# Side-chain recognition between a minibinder and an MmcQ-like protein

The target is a bacterial MmcQ-like protein.

Target sequence: MNIEQLRDYCISKKGVTEHFPFDEVTLVFKVMHKMFALVGLNHWENGDQKINLKCNPEKALELRAEFDGVSAGFHMNKKHWNTVLINDSDVSDQLVFQLIDHSYDLVVQGLTKKAKAELENL

Starting minibinder sequence: DDERKDLIDEMKDFIKLMSYVIGEPGGLDKILNRKGLKADKAAKNTLRLLQQGKSKKTVAKAKKKTDKAGKKFKKKVKKVKARERKKKAQ

This is the structural model for those sequences.
Amino acid sequence: MNIEQLRDYCISKKGVTEHFPFDEVTLVFKVMHKMFALVGLNHWENGDQKINLKCNPEKALELRAEFDGVSAGFHMNKKHWNTVLINDSDVSDQLVFQLIDHSYDLVVQGLTKKAKAELENL
Amino acid sequence: DDERKDLIDEMKDFIKLMSYVIGEPGGLDKILNRKGLKADKAAKNTLRLLQQGKSKKTVAKAKKKTDKAGKKFKKKVKKVKARERKKKAQ
């Protein structure tokens, strides 16, 4: 999977916008203004292809124990965020897409009632 | 209420993003770290006031300080990353 495929998958989800909040290499995907994914494009250029995703805390611990390619979020809330290695890892592309979906769904679950309604009408 | 929850989530996301950026190799810049600490303290203060149920006026004052510090931090991040990119290309 290349960075264009990853970006296209994230953007294809309902209500998703992409952002560069600090610089040209820190790529953030949001749904209803809430962050669900973070990608360091500089790491992709260097062959260290990873994405930071929100995860249920118990699921996060299970994934880290099972997959070498899943670790605690790099300088993020380690309880709720994982760093997932893409390519050259034991994490399949299908699992990456499932973990993106999981992160998106967790953020949507936590939206206000108003924001959920707005999202549904898009 | 919904506005308070949105602001709490905004502050939490901002703190996470700052922590990520400071953790990158460019985070060794002393001025970047100082600006990051100031923005982090301001954001954590705004978050604390939100979680304590403080008035909209009190929270707005704290958020204004957070936004100001955040803008200064963002400007420094851009300068540091541009400088590091030039060094690597040589």

All structures and binding effects described here are computational predictions, with no experimental measurement behind them.

## The middle of helix 1

The first swap puts alanine in place of the binder's Gly23, and the predicted outcome for binding is essentially no change. Glycine only grazes the target's Phe74 and His75, whereas alanine's methyl group rests against both, but the added contact brings no evident gain. The starting design remains the template, meaning the best design so far, from which each variant is built.

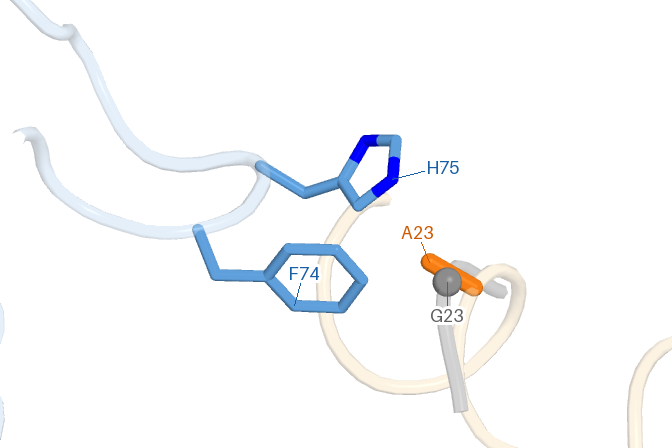
Alanine in place of Gly23, with the old residue in gray, the new side chain in orange and the target's Phe74 and His75 in blue. Here and below, any dashes link polar atoms that lie close in one sampled model; the discussion ignores those that don't recur across predictions.

The variant with leucine in place of Tyr20 is predicted to be a weaker binder than the template. Tyrosine lies against the target's Thr26, Leu38 and Phe74, and its backbone forms a hydrogen bond with that of the target's His75. The variant cannot be placed reliably on the target, so leucine's contacts are unknown, though it plausibly covers less of this surface than an aromatic ring does. Tyr20 stays.

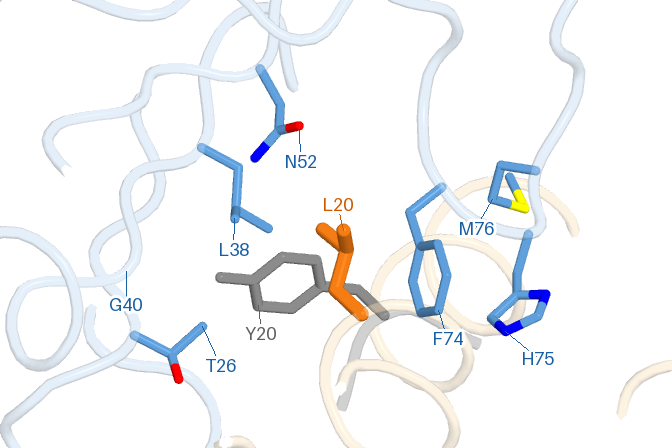
Leucine in place of Tyr20, among target residues including Thr26, Leu38, Phe74 and His75.

Putting glutamine in place of Lys16 is expected to make binding tighter. Lysine lies along the target's Met35, Met76 and Trp81. Glutamine keeps only Met76 of these, but also meets Asn77 and forms a hydrogen bond to its backbone. Nearby, the backbone of the binder's Gly23 gains a hydrogen bond to the target's His75. A neutral amide may suit this mixture of nonpolar side chains and available backbone better than a charged amine does. This variant becomes the template.

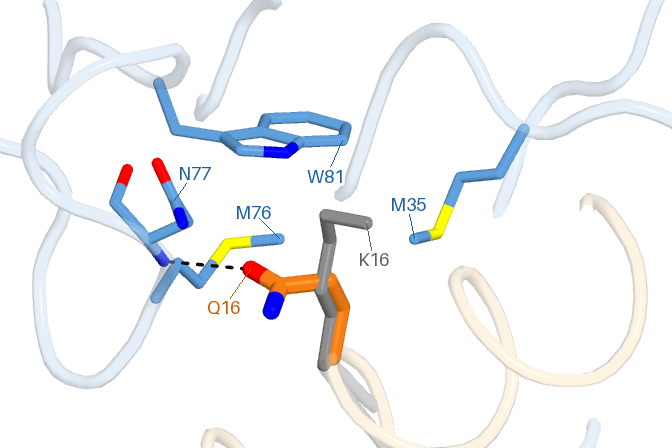
Glutamine in place of Lys16, beside the target's Met35, Met76, Asn77 and Trp81.

Isoleucine in place of Asp13 is evaluated next, and the computed call is strongly unfavorable. Aspartate sits against the target's Met35 and forms a hydrogen bond to its backbone. No dependable bound structure emerges for the variant, but a hydrocarbon side chain cannot make that bond, which is a likely reason for the loss. A neighboring methionine need not call for a nonpolar partner when its backbone is being recognized. The template keeps Asp13.

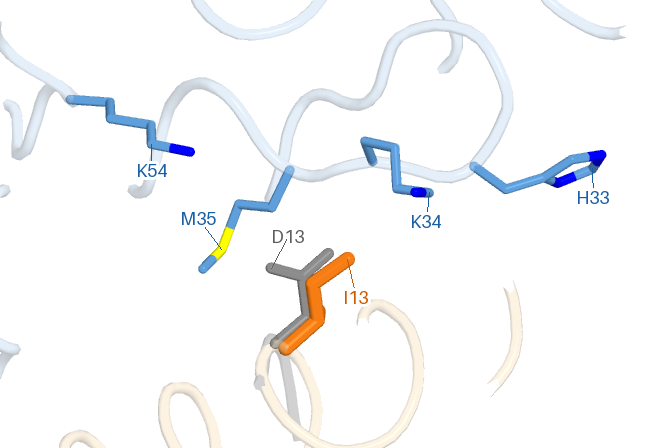
Isoleucine in place of Asp13, near the target's His33, Lys34, Met35 and Lys54.

The binder next receives serine in place of Tyr20, and the predicted outcome is a steep decline in binding. Serine retains the backbone hydrogen bond with the target's His75 and still touches Leu38, but it no longer reaches Thr26 or Phe74. The backbone bond alone is apparently not enough, which suggests that much of this position's value lies in the bulk of the ring. The swap is dropped.

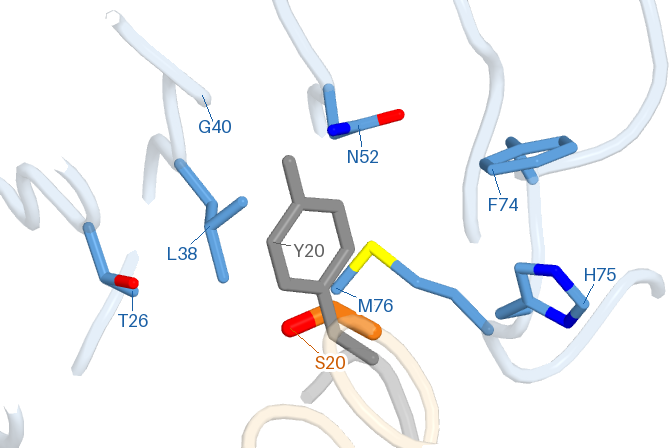
Serine in place of Tyr20, with the target's Thr26, Leu38, Phe74 and His75 among the residues drawn.

Leucine in place of Tyr20, now built on the template carrying Gln16, again gives the weaker predicted binder. This time the contacts can be read: leucine touches the target's Leu38 but gives up Thr26, Phe74 and the backbone bond with His75. The binder's Gln16 picks up contact with the target's Met35 and Trp81, which evidently does not make up the difference. The template is unchanged.

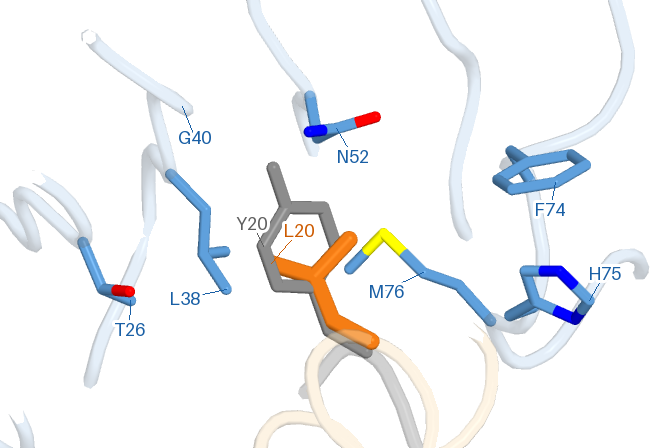
Leucine in place of Tyr20, shown with target residues including Thr26, Leu38, Phe74 and Met76.

Introducing valine in place of Tyr20 is expected to weaken binding. Valine meets the target's Leu38 and Met76, without tyrosine's contacts to Thr26 and Phe74 or its bond with His75. The binder's Gln16, Leu17 and Ser19 gain contact with the target's Trp81, Leu38 and His75, respectively, yet the balance stays negative and Tyr20 is retained. Taken together, these variants suggest a site that rewards broad nonpolar coverage, which the ring supplies best, aliphatic side chains in part, and serine least.

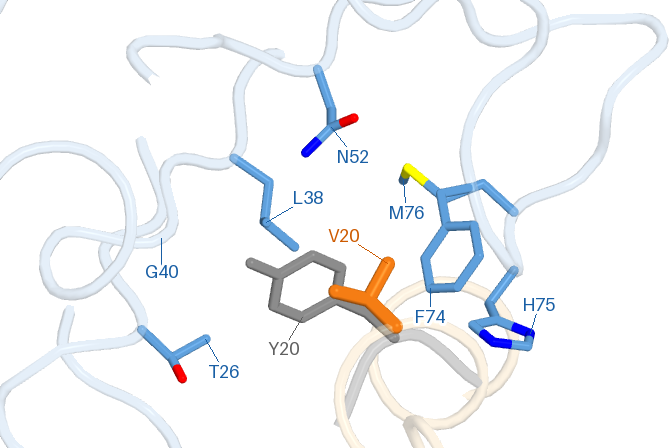
Valine in place of Tyr20, near target residues including Leu38, Phe74, His75 and Met76.

## Helix 3 and the target's Phe22

Tyrosine in place of the binder's Phe73 is assessed, and the prediction for binding is favorable. Both rings rest on Phe22, in a loop of the target, so the differences lie elsewhere. The binder's Val21 moves from the target's Phe22 to Thr26, its Tyr20 loses the backbone bond with the target's His75, and its Lys81 loses contact with the target's Asp23. The new hydroxyl has no identified partner, and these shifts do not readily explain the gain. Tyr73 joins the template.

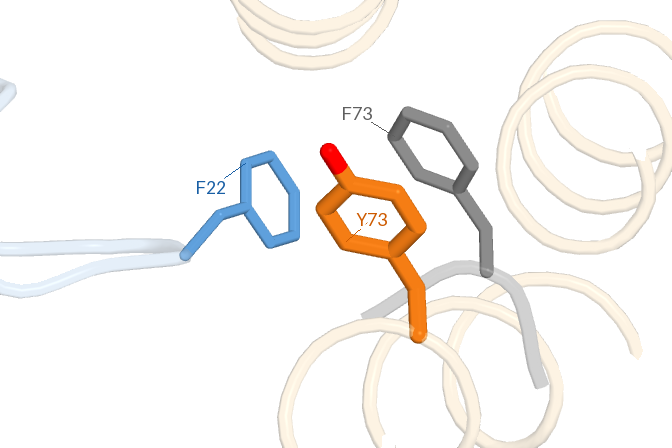
Tyrosine in place of Phe73, next to the target's Phe22.

A further swap puts methionine in place of Tyr73, and the modelled outcome is a decline in binding. Methionine makes no lasting contact with the target, and the binder's Phe14 also parts from the target's Phe22. The binder's Val21 returns from Thr26 to Phe22, and its Tyr20 regains the backbone bond. Since phenylalanine and tyrosine both engage the target's ring, a flat, rigid aromatic group probably holds it better than a flexible chain can. Tyr73 stays.

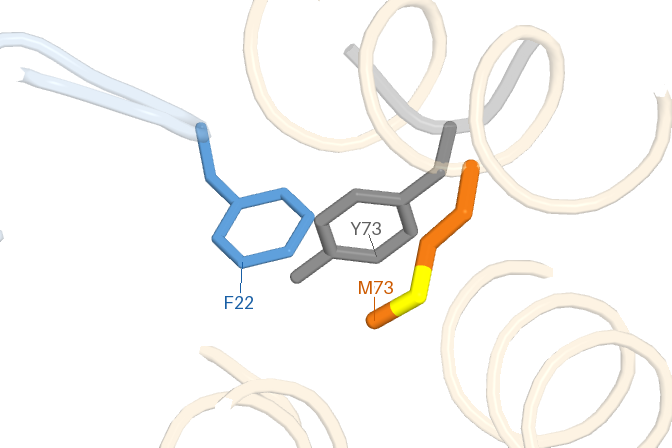
Methionine in place of Tyr73, next to the target's Phe22.

## Binder positions 24 and 25

The variant with leucine in place of the binder's Glu24 is predicted to be neither clearly stronger nor weaker than the template. Glutamate lies against the target's His43 and forms a hydrogen bond to it, while leucine only brushes Asp23, Thr26, Asn42 and His43. The binder's Tyr20 recovers its backbone bond with the target's His75. That may offset the loss, or the bond to His43 may be worth little in competition with water. The template keeps glutamate.

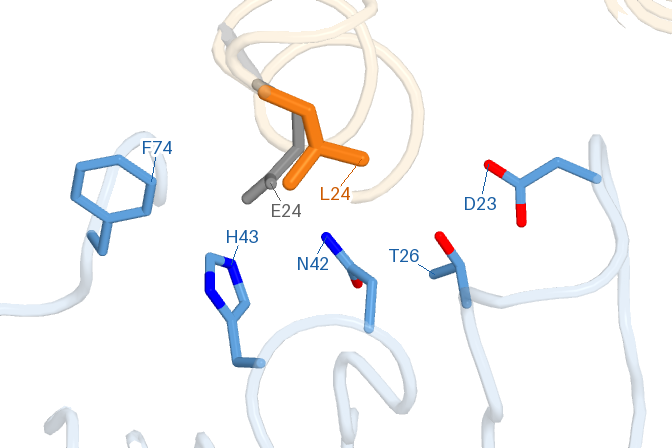
Leucine in place of the binder's Glu24, near the target's Asp23, Thr26, Asn42, His43 and Phe74.

Giving the binder phenylalanine in place of Pro25 is expected to tighten binding. Proline has no persistent contact with the target, and phenylalanine only skims its Asp23, Val25, Thr26 and Asn42. The surroundings change more. The binder's Tyr20 regains its backbone bond with the target's His75, the binder's Glu24 comes to rest on that same histidine, and its Val21 shifts from the target's Thr26 to Phe22. Meanwhile the binder's Gln16 and Val77 lose touch with the target's Met76 and Asp23, respectively.

Proline lacks the backbone amide hydrogen that helices use, so the benefit may come as much from removing it from helix 1 as from adding the ring. This single variant cannot separate the two effects. Phe25 is carried forward.

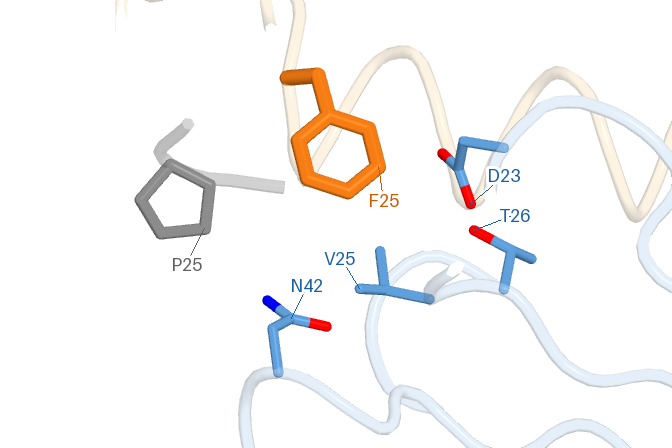
Phenylalanine in place of Pro25, with the old binder laid onto the new pose beside the target's Asp23, Val25, Thr26 and Asn42.

Asparagine in place of the binder's Glu24 is evaluated on this template, and the computed call is unfavorable. Asparagine preserves the hydrogen bond to the target's His43 but loses glutamate's close fit against His43 and His75. The binder's Gln16 gains contact with the target's Met76 and Trp81 without rescuing the variant. The shorter side chain may lack the reach to fill this space, and the hydrogen bond alone seems insufficient. Glu24 remains.

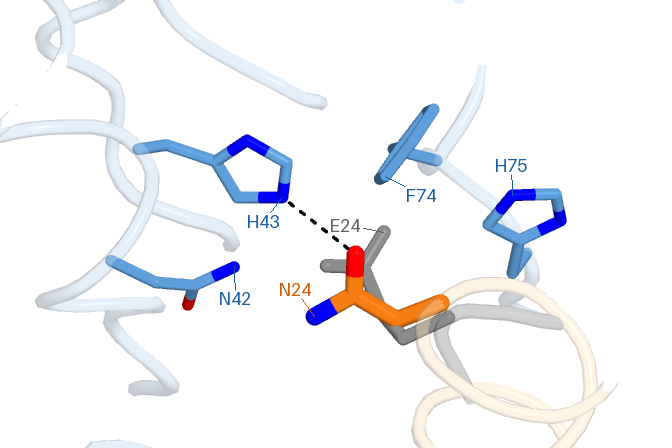
Asparagine in place of the binder's Glu24, beside the target's Asn42, His43, Phe74 and His75.

The next swap places tyrosine in place of the binder's Glu24, and the predicted outcome is a large decline. Tyrosine leaves the target's His43 and His75 to lie against Val25 and Asn42, with a hydrogen bond to the latter. The binder's Tyr20 gains contact with the target's Phe74, and its Lys81 forms a salt bridge with the target's own Glu24. These contacts do not account for so large a loss, since leucine gives up the His43 bond at no clear cost, albeit on an earlier template. The ring may be too bulky for the site. The swap is discarded.

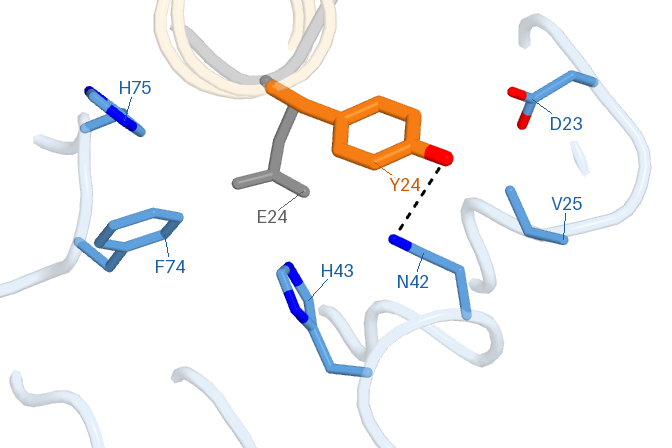
Tyrosine in place of the binder's Glu24, among target residues including Val25, Asn42, His43 and His75.

## The C-terminal stretch of helix 3

The variant with leucine in place of Lys81 is predicted to be a stronger binder than the template. Lysine lies against the target's Asp23 and forms a salt bridge with it, and leucine keeps the contact without the charge pair. On helix 1, the binder's Gln16 gains contact with the target's Met35, Met76 and Trp81. Salt bridges often yield little once the cost of shedding water is paid, and leucine, a good helix former, may help the whole binder seat more closely. Leu81 enters the template.

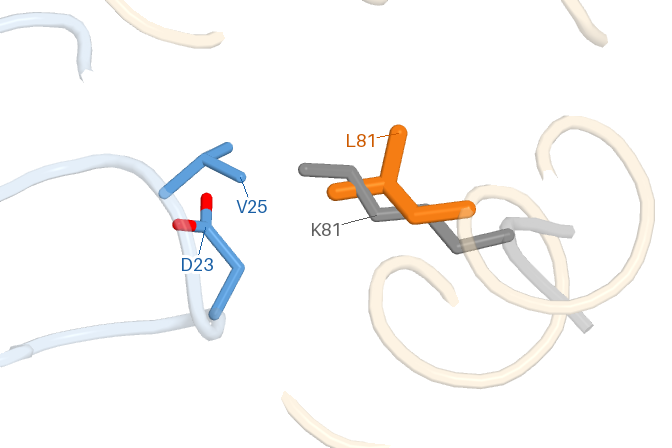
Leucine in place of Lys81, near the target's Asp23 and Val25.

Putting threonine in place of Lys88 is expected to leave binding about the same. Lysine forms a hydrogen bond to the target's Asn46, whereas the shorter threonine has no consistent partner on the target. This bond, made by a flexible side chain near the end of the binder, apparently contributes little. The template retains Lys88.

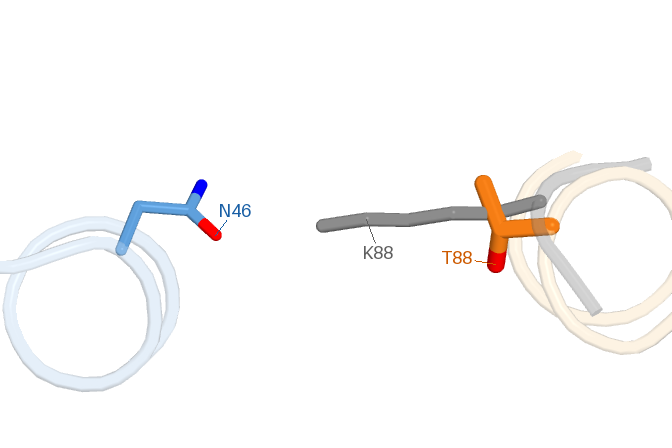
Threonine in place of Lys88, shown with the target's Asn46.

## The N-terminal end of helix 1

Leucine in place of Asp2 is assessed, and the computed call is neutral. Either side chain rests against the target's Thr112, so exchanging a carboxylate for a hydrocarbon leaves the contact intact and suggests that it does not depend on charge. Asp2 stays.

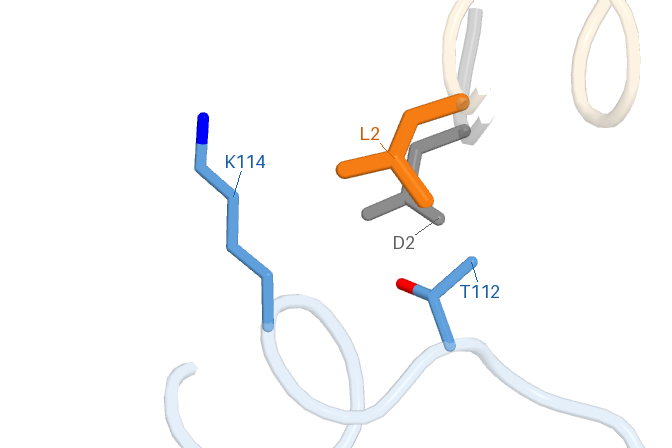
Leucine in place of Asp2, beside the target's Thr112 and Lys114.

Another swap puts glutamate in place of Asp2, and the predicted outcome is no appreciable change. Glutamate likewise touches the target's Thr112, and its extra reach produces no salt bridge with the nearby lysines. The position seems tolerant of both length and polarity, and the template keeps aspartate.

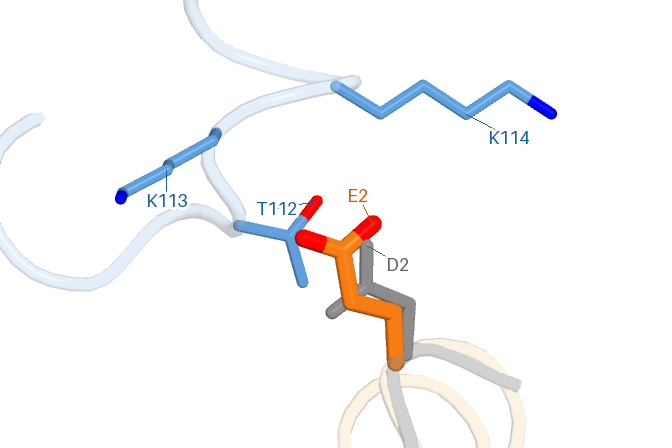
Glutamate in place of Asp2, beside the target's Thr112, Lys113 and Lys114.

## The interface as a whole

The best design of the series carries glutamine in place of Lys16, phenylalanine in place of Pro25, tyrosine in place of Phe73 and leucine in place of Lys81. It is predicted to bind far better than the starting design, and its interface is modelled with confidence.

Final minibinder sequence: DDERKDLIDEMKDFIQLMSYVIGEFGGLDKILNRKGLKADKAAKNTLRLLQQGKSKKTVAKAKKKTDKAGKKYKKKVKKVLARERKKKAQ

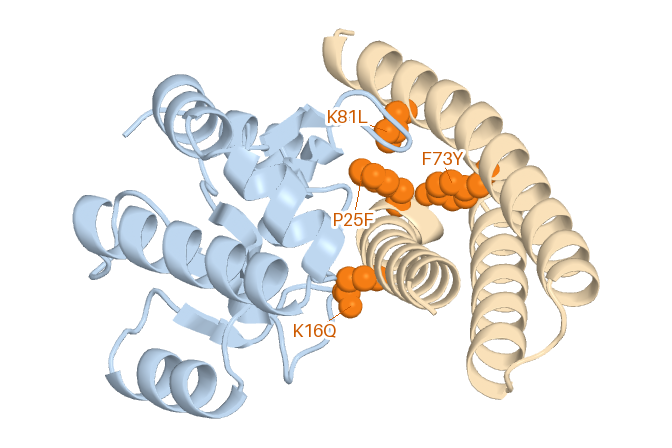
The final complex, with the target in pale blue, the binder in pale orange and the side chains that differ from the start as orange spheres.

The predictions favor a binder whose helix 1 combines hydrogen bonds to the target's backbone with an aromatic anchor. That means aspartate at position 13 for the backbone of the target's Met35, glutamine at 16 for that of Asn77, and tyrosine at 20 over Thr26, Leu38 and Met76. Glutamate at 24 fits beside the target's Asn42, His43 and His75, although leucine does about as well where tried, and phenylalanine is preferred to proline at 25.

On helix 3, the predictions favor an aromatic residue at 73, with tyrosine ahead of phenylalanine. It joins the binder's Phe14, Met18, Val21, Lys74 and Val77 around the target's Phe22. Leucine is preferred at 81 even at the price of a salt bridge, while positions 2 and 88 are indifferent to the swaps examined.

The costliest choices for predicted binding are isoleucine at 13, serine at 20 and tyrosine at 24. Leucine or valine at 20, asparagine at 24 and methionine at 73 cost less, but the predictions favor avoiding these too.